# Mutations in a minibinder against a Nicotiana attenuata protein

The target was the endonuclease/exonuclease/phosphatase domain-containing protein of Nicotiana attenuata.

Target sequence: MMIKALVWNIRSVNTEDDFQRVINRQREHGFFVVALMEPFKNSRYIQRYRRRLGTEAALANINGKIWLFFNTYMVWELVMDTDQ

Starting binder sequence: DDDEEYEELLFEIVLNIALILLEQLKKKIPDLEVKSISIKKEEIEDDGKEVLQYIVNIKLSKGLTFIIFFILKQDPDDESIINITIKVILKNN

Backbone model:
């Protein structure tokens, strides 16, 4: 199966135009994961951006330089490998 | 610095997708215990080009191993988009 991820060094989420561009690209492509580098905002606010983006989950890495937004369900098919 | 941050970002993407798939597997097969998780990064050849592959190997109880392959390719039309091909194998030891 194949999914798409957006990987973008946003340089700040404090400008409305930059994050609106993220939202617009999400609508166009339907990314499973949106990964932003260098949001330059306290990660305690990440849930506001998650809600605007419309994903089910969000997390920040320990130093806050990476924010991830993603959904928590994926359609996939289980393949058993028992013949070897 | 920038390379390290990008590497961490790819690792976080792969890890979190693997954890989602693991949670979905646990719903299909009750009482699974995770014994270990390992992640390996490799460069592989696909159609004459080198691409990144991550292999997540999750050893489980009940003699099962859950193996997830991630092939990451930058989208040819948009360098900020990564197309991720995912292959999932459940192996019975």
């Amino acid at each position: 199966m194949m999914i798409k991820a957006l990987v973008w060094n946003i340089r700040s989420v404090n400008t409305e135009d930059d994050f609106q561009r993220v939202i617009n690209r999400q609508r166009e492509h339907g990314f499973f994961v949106v990964a932003l580098m260098e949001p330059f905002k306290n990660s305690r606010y990440i849930q506001r951006y998650r809600r605007r983006l419309g994903t089910e989950a969000a997390l920040a890495n320990i130093n806050g330089k990476i924010w991830l937004f993603f959904n928590t369900y994926m359609v996939w098919e289980l393949v058993m490998d028992t013949d070897q | 610095d920038d390379d390290e941050e990008y590497e961490e970002l790819l690792f976080e993407i792969v890890l979190n997708i693997a954890l989602i798939l693991l949670e979905q597997l646990k719903k299909k097969i009750p009482d699974l215990e995770v014994k270990s998780i390992s992640i390996k990064k490799e460069e592989i050849e696909d159609d004459g080009k080198e691409v990144l592959q991550y292999i997540v190997n999750i050893k489980l109880s009940k003699g099962l191993t859950f193996i997830i392959f991630f092939i990451l390719k930058q989208d040819p039309d948009d360098e900020s988009i990564i197309n991720i091909t995912i292959k999932v194998i459940l192996k019975n030891n």

All structures and effects described here were predicted, and none rests on a binding measurement.

## Helix 1 and the strand 4 edge

Mutant 1 changed the starting binder by N to V at position 16, L to M at 21, K to E at 49 and N to T at 57. It was predicted to be affinity-neutral, so the start remained the template, the best design so far and the basis for each comparison. V16 kept the contact with target F70, while M21 retained target M74 and W76 but lost M1. Positions 49 and 57 had no stable target contacts.

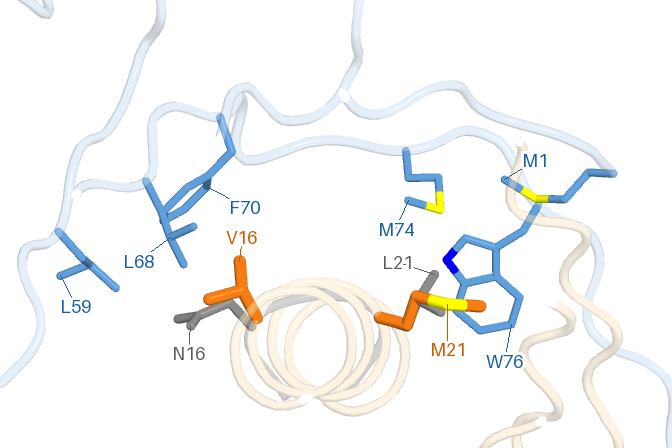
Mutations at binder positions 16 (N to V) and 21 (L to M) near target F70, M74 and W76, with old side chains gray, new ones orange and target residues blue. Only one of the repeated predictions is pictured each time, with dashes for its possible hydrogen bonds; some don't hold up in repeat predictions, and the text doesn't count them.

Mutant 2, I to K at position 20 and S to E at 80, was expected to bind more weakly than the template. I20 had lain against target F32, F70 and T72, but K20 reached only T72. E80 replaced a hydrogen bond to target R25 with a salt bridge, which probably did not offset the lost aromatic contacts.

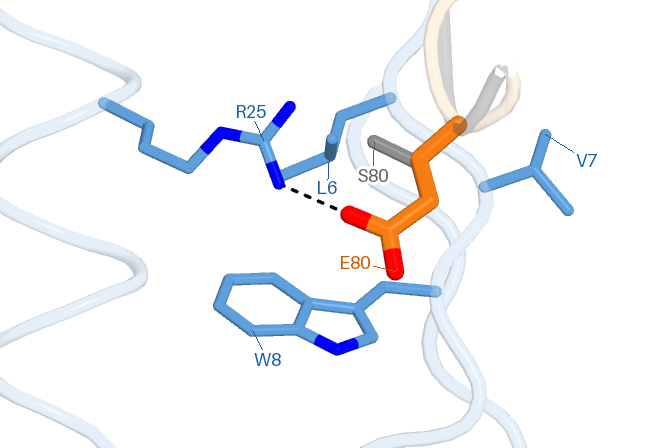
S to E at binder position 80, with target V7, W8 and R25.

Mutant 3 introduced L to Y at position 9 and I to L at 86. Severe impairment of binding followed in the model. Y9 kept target M37 and I66 but lost V7 and A35, and neighboring binder residues E5 and E8 also lost contacts, suggesting that the ring was too bulky. L86 additionally lost target M74.

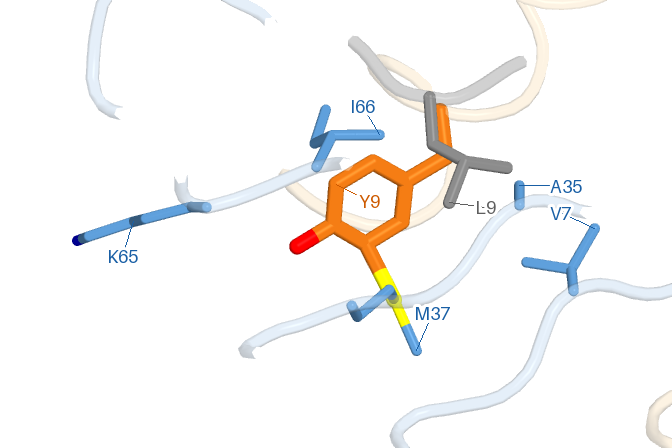
L to Y at binder position 9, with target V7, A35, M37 and I66.

For mutant 4, with L to M at position 21, Q to E at 24, I to V at 82 and I to T at 89, the predicted direction of binding was downward. Q24 had contacted target Y73 and W76 and hydrogen-bonded to the M74 backbone, whereas E24, lacking an amide donor, only grazed the target. M21, V82 and T89 lost packing against target M1, V7 and D81, respectively.

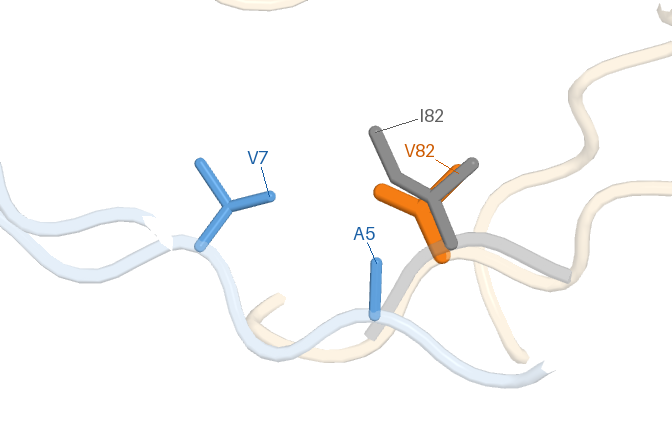
I to V at binder position 82, with target A5 and V7.

Predicted binding worsened in mutant 5, which carried E to P at position 8, I to M at 81 and 84, and K to F at 91. P8 lost the hydrogen bond to target N61 and the contact with I66, and proline may have strained the helix. The binder shifted: position 81 left target K4, H29 and F31 for L6, W8 and R25, and the backbone at 84 paired with target A5 instead of I3.

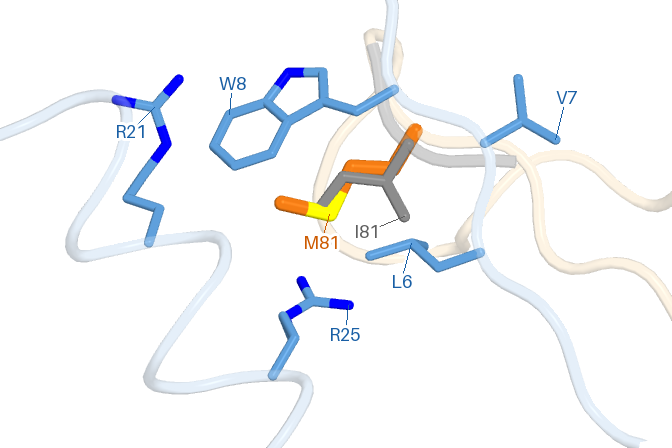
I to M at binder position 81, with target L6, W8 and R25 and the old binder superimposed on the new pose.

Mutant 6 combined E to D at position 5, N to L at 16, I to Q at 17 and S to P at 80, and was predicted to reduce affinity. The shorter D5 lost target M37, K65 and I66, and P80 lost the hydrogen bond to target R25. L16 kept target F70, while Q17 placed a polar amide among target I3, F32 and M74. Any of these could have contributed.

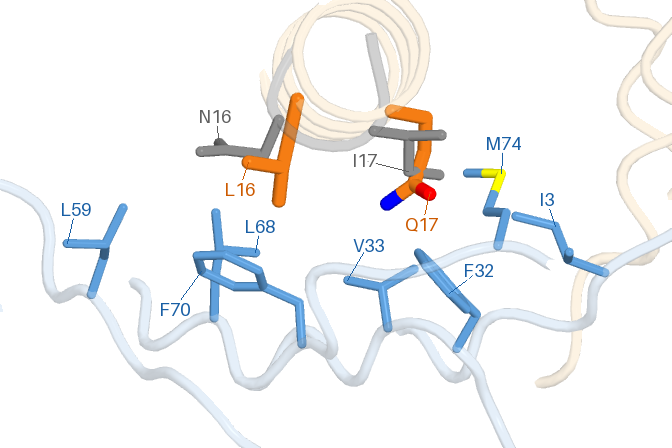
I to Q at binder position 17 and N to L at 16, with target I3, F32, F70 and M74.

## The ends of helix 1 and the loop before strand 4

Mutant 7, E to L at position 5 and K to R at 87, was expected to bind more strongly and became the template. L5 kept target M37, K65 and I66 and packed against E38, where E5 had brought two negative charges together. Position 87 had no stable contact before or after, so relief of repulsion and better nonpolar packing at position 5 were the likely explanation.

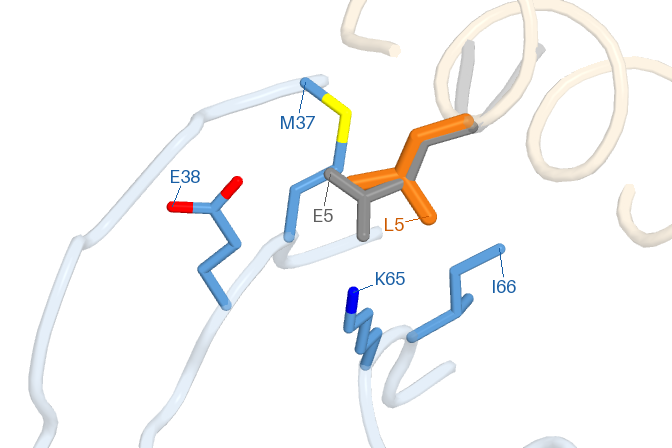
E to L at binder position 5, with target M37, E38, K65 and I66.

Mutant 8 changed this template by L to M at position 5 and I to V at 17. No net effect on binding was predicted, and it was not retained. M5 kept target M37, E38 and I66 but lost K65; V17 kept target M74 and exchanged V33 for I3. Both positions remained hydrophobic, which may explain the tolerance.

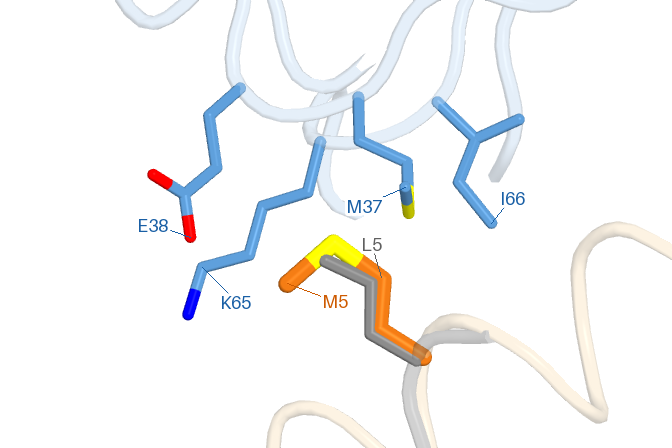
L to M at binder position 5, with target M37, E38, K65 and I66.

With I to R at position 13, L to A at 21, K to S at 28 and K to Y at 91, modelled binding of mutant 9 moved sharply downward. I13 had contacted target A35, whereas R13 put a charge among target F32, V33 and F70, a presumably unfavorable setting. A21 kept only target W76, losing M1 and M74. The pose shifted, and binder L5 lost most of its partners.

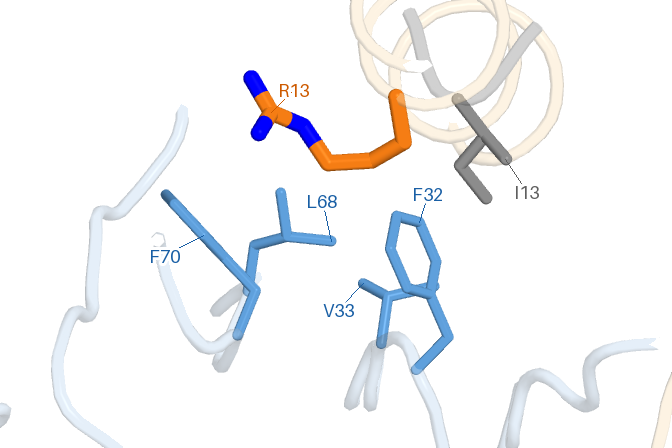
I to R at binder position 13, with target F32, V33 and F70 and the old binder superimposed on the new pose.

Predicted binding held in mutant 10, comprising S to R at position 80, I to V at 82 and 84, and K to R at 91; the template stayed. The backbone partners of positions 80, 82 and 84 moved from target V7, A5 and I3 to N9, V7 and A5. R91 gained a salt bridge to target D81, possibly balancing the approach of R80 to the like-charged target R11.

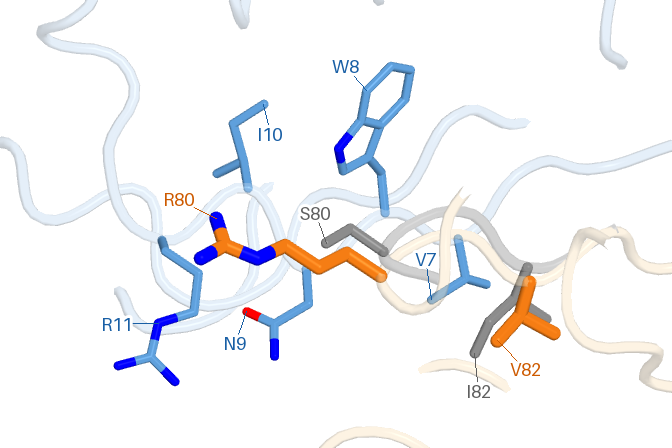
S to R at binder position 80 and I to V at 82, with target V7, N9 and R11 and the old binder superimposed on the new pose.

Mutant 11 carried E to A at position 8, E to K at 12, I to A at 81 and I to P at 82, and was predicted to reduce affinity greatly. It could not be placed reliably on the target, so its contacts were unknown. E8 had hydrogen-bonded to target N61, I81 had packed against target K4, H29 and F31, and I82 had paired with the target A5 backbone. Proline lacks a backbone NH and may have broken that pairing.

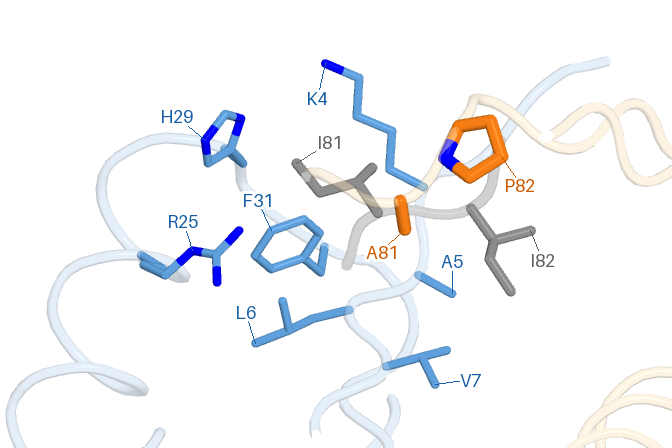
I to A at binder position 81 and I to P at 82, superimposed on the template pose, with target K4, A5, H29 and F31.

Mutant 12, with L to Q at position 5, E to V at 8, F to L at 66 and S to E at 80, was expected to bind more weakly. Q5 lost target E38 and K65, V8 lost the hydrogen bond to target N61, and binder L66 no longer reached target W76. As in mutant 2, a salt bridge from E80 to target R25 apparently did not compensate.

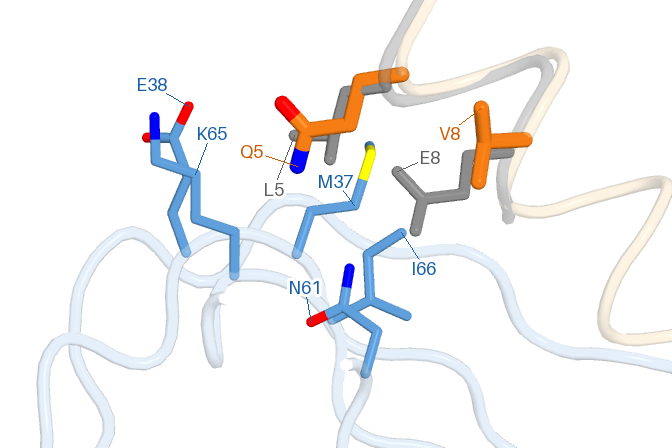
L to Q at binder position 5 and E to V at 8, with target M37, E38, N61 and I66.

Mutant 13 introduced K to A at position 28 and I to P at 81, and impairment of binding was predicted. A28 packed against target W76, which K28 had only brushed, but P81 left target K4, H29 and F31 for W8 and R25. The binder moved and L5 lost target M37 and E38, suggesting that I81 had helped to set the pose.

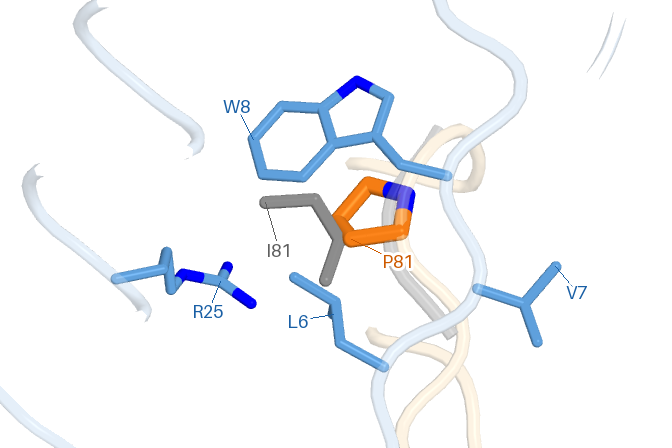
I to P at binder position 81, with target W8 and R25 and the old binder superimposed on the new pose.

## The surface around target M74 and W76

For mutant 14, with Y to F at position 6, I to L at 17, L to M at 21 and V to A at 88, predicted binding moved in neither direction, and the template stayed. L17 added target I3 and F32, and A88 gained a backbone hydrogen bond to target V79. These gains may have balanced the loss of target M37 by F6 and of M1 by M21.

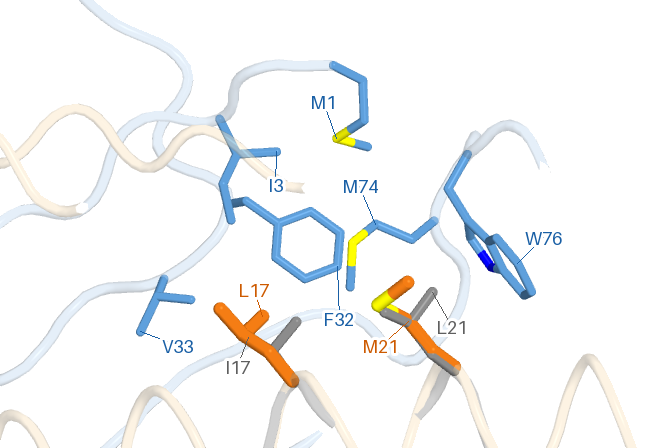
I to L at binder position 17 and L to M at 21, with target I3, F32, M74 and W76.

Modelled binding also held with Q to L at position 24 and N to E at 83, and mutant 15 was not retained. L24 traded the hydrogen bond to target M74 for packing against F32, T72, M74 and W76. Position 83, previously marginal, formed a salt bridge to target R25. The pose shifted, however, and binder L5 lost target M37 and E38, perhaps cancelling the gains.

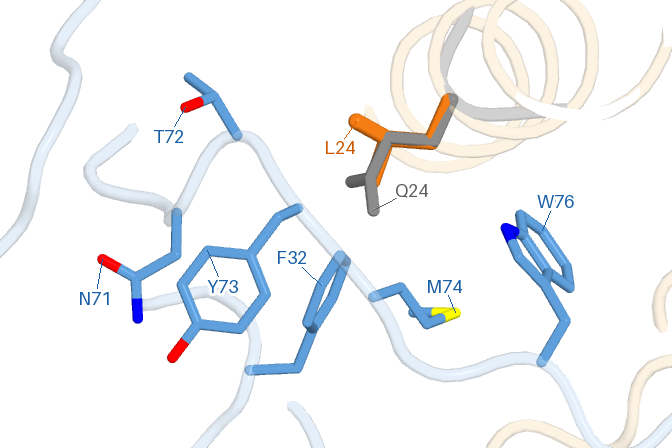
Q to L at binder position 24, with target F32, T72, M74 and W76 and the old binder superimposed on the new pose.

Mutant 16, V to E at position 88 and I to T at 89, was predicted to be affinity-neutral and left the template unchanged. E88 still contacted target W76, and T89, like I89 in this template, only skimmed target V79 and D81. These positions appeared to accept polar side chains.

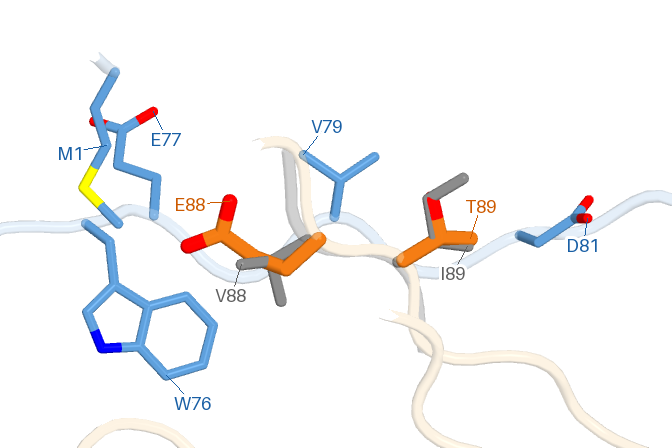
V to E at binder position 88 and I to T at 89, with target W76, V79 and D81.

## The target I66 patch and the strand pairing

Mutant 17 combined L to A at position 9, E to L at 12, V to A at 88 and I to V at 89. It was expected to bind more strongly and became the template. A9 gave up target V7, A35 and M37 but kept I66, which L12 now also contacted; E12 had only grazed target L68. A88 kept target W76, V89 packed against target D81, and binder N16 gained target L68. A smaller residue at 9 and a nonpolar one at 12 may have seated the helix better, although no mutation was isolated.

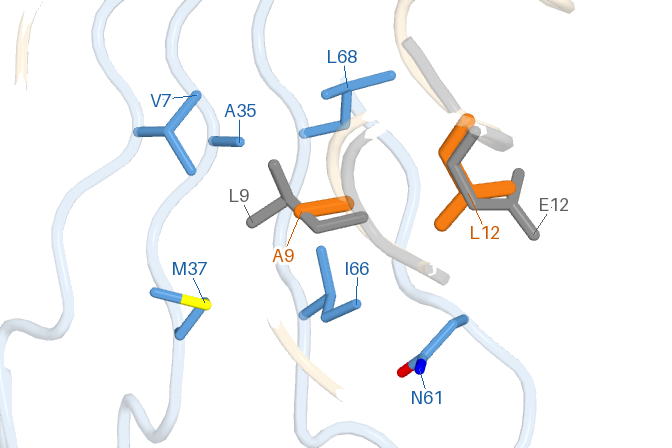
L to A at binder position 9 and E to L at 12, with target V7, A35, M37, I66 and L68.

Mutant 18 changed the new template by I to L at position 81 and I to V at 82. No net effect on binding was predicted, and it was not retained. L81 kept target F31 but lost H29, while V82 preserved the backbone bond to target A5 and added V7. Binder S80 hydrogen-bonded to target R25 again, so gains and losses seemed to balance.

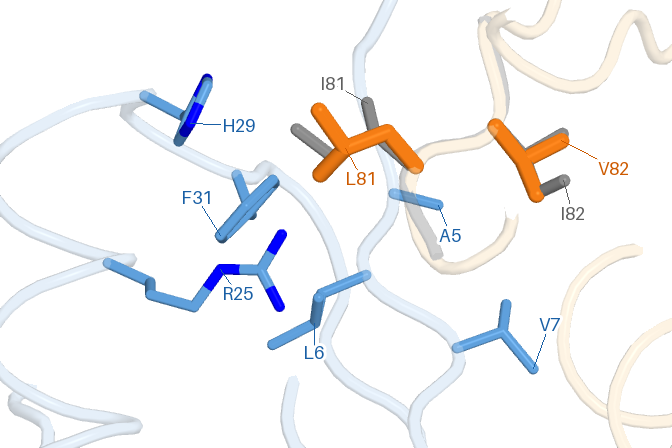
I to L at binder position 81 and I to V at 82, with target A5, V7, H29 and F31.

## The complex and its requirements

The best design was mutant 17, which also carried both mutations of mutant 7. Its interface was modelled with confidence, and its predicted binding was far better than that of the start.

Final binder sequence: DDDELYEEALFLIVLNIALILLEQLKKKIPDLEVKSISIKKEEIEDDGKEVLQYIVNIKLSKGLTFIIFFILKQDPDDESIINITIRAVLKNN

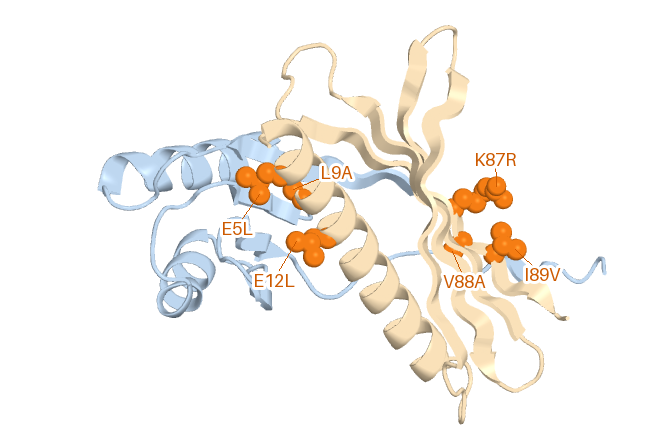
The whole final complex, with the target pale blue, the binder pale orange and side chains that differ from the start as orange spheres.

The predictions favored a largely nonpolar helix face beside a paired strand, although every mutant combined mutations, so individual preferences were inferred. On binder helix 1, they favored L or M at position 5, near target M37, E38 and I66, and A9 with L12 against target I66. Hydrophobic residues at 13, 17, 20 and 21 covered target F32, V33, A35, F70, M74 and W76, with binder F66 also against W76. E8 and Q24 supplied hydrogen bonds to target N61 and M74, though L was tolerated at 24.

On the strand side, the predictions favored backbone pairing of binder positions 80, 82, 84 and 86 with target V7, A5, I3 and M1, and of L90 with target V79 and D81. I or L suited position 81 against target F31, and I or V suited 82 and 84, while 88 and 89 were permissive. The features to avoid, all found in mutants with weaker predicted binding, were acidic or polar residues at 5, a bulky ring at 9, charges at 13, 20 or 24, loss of E8, and proline at 80, 81 or 82.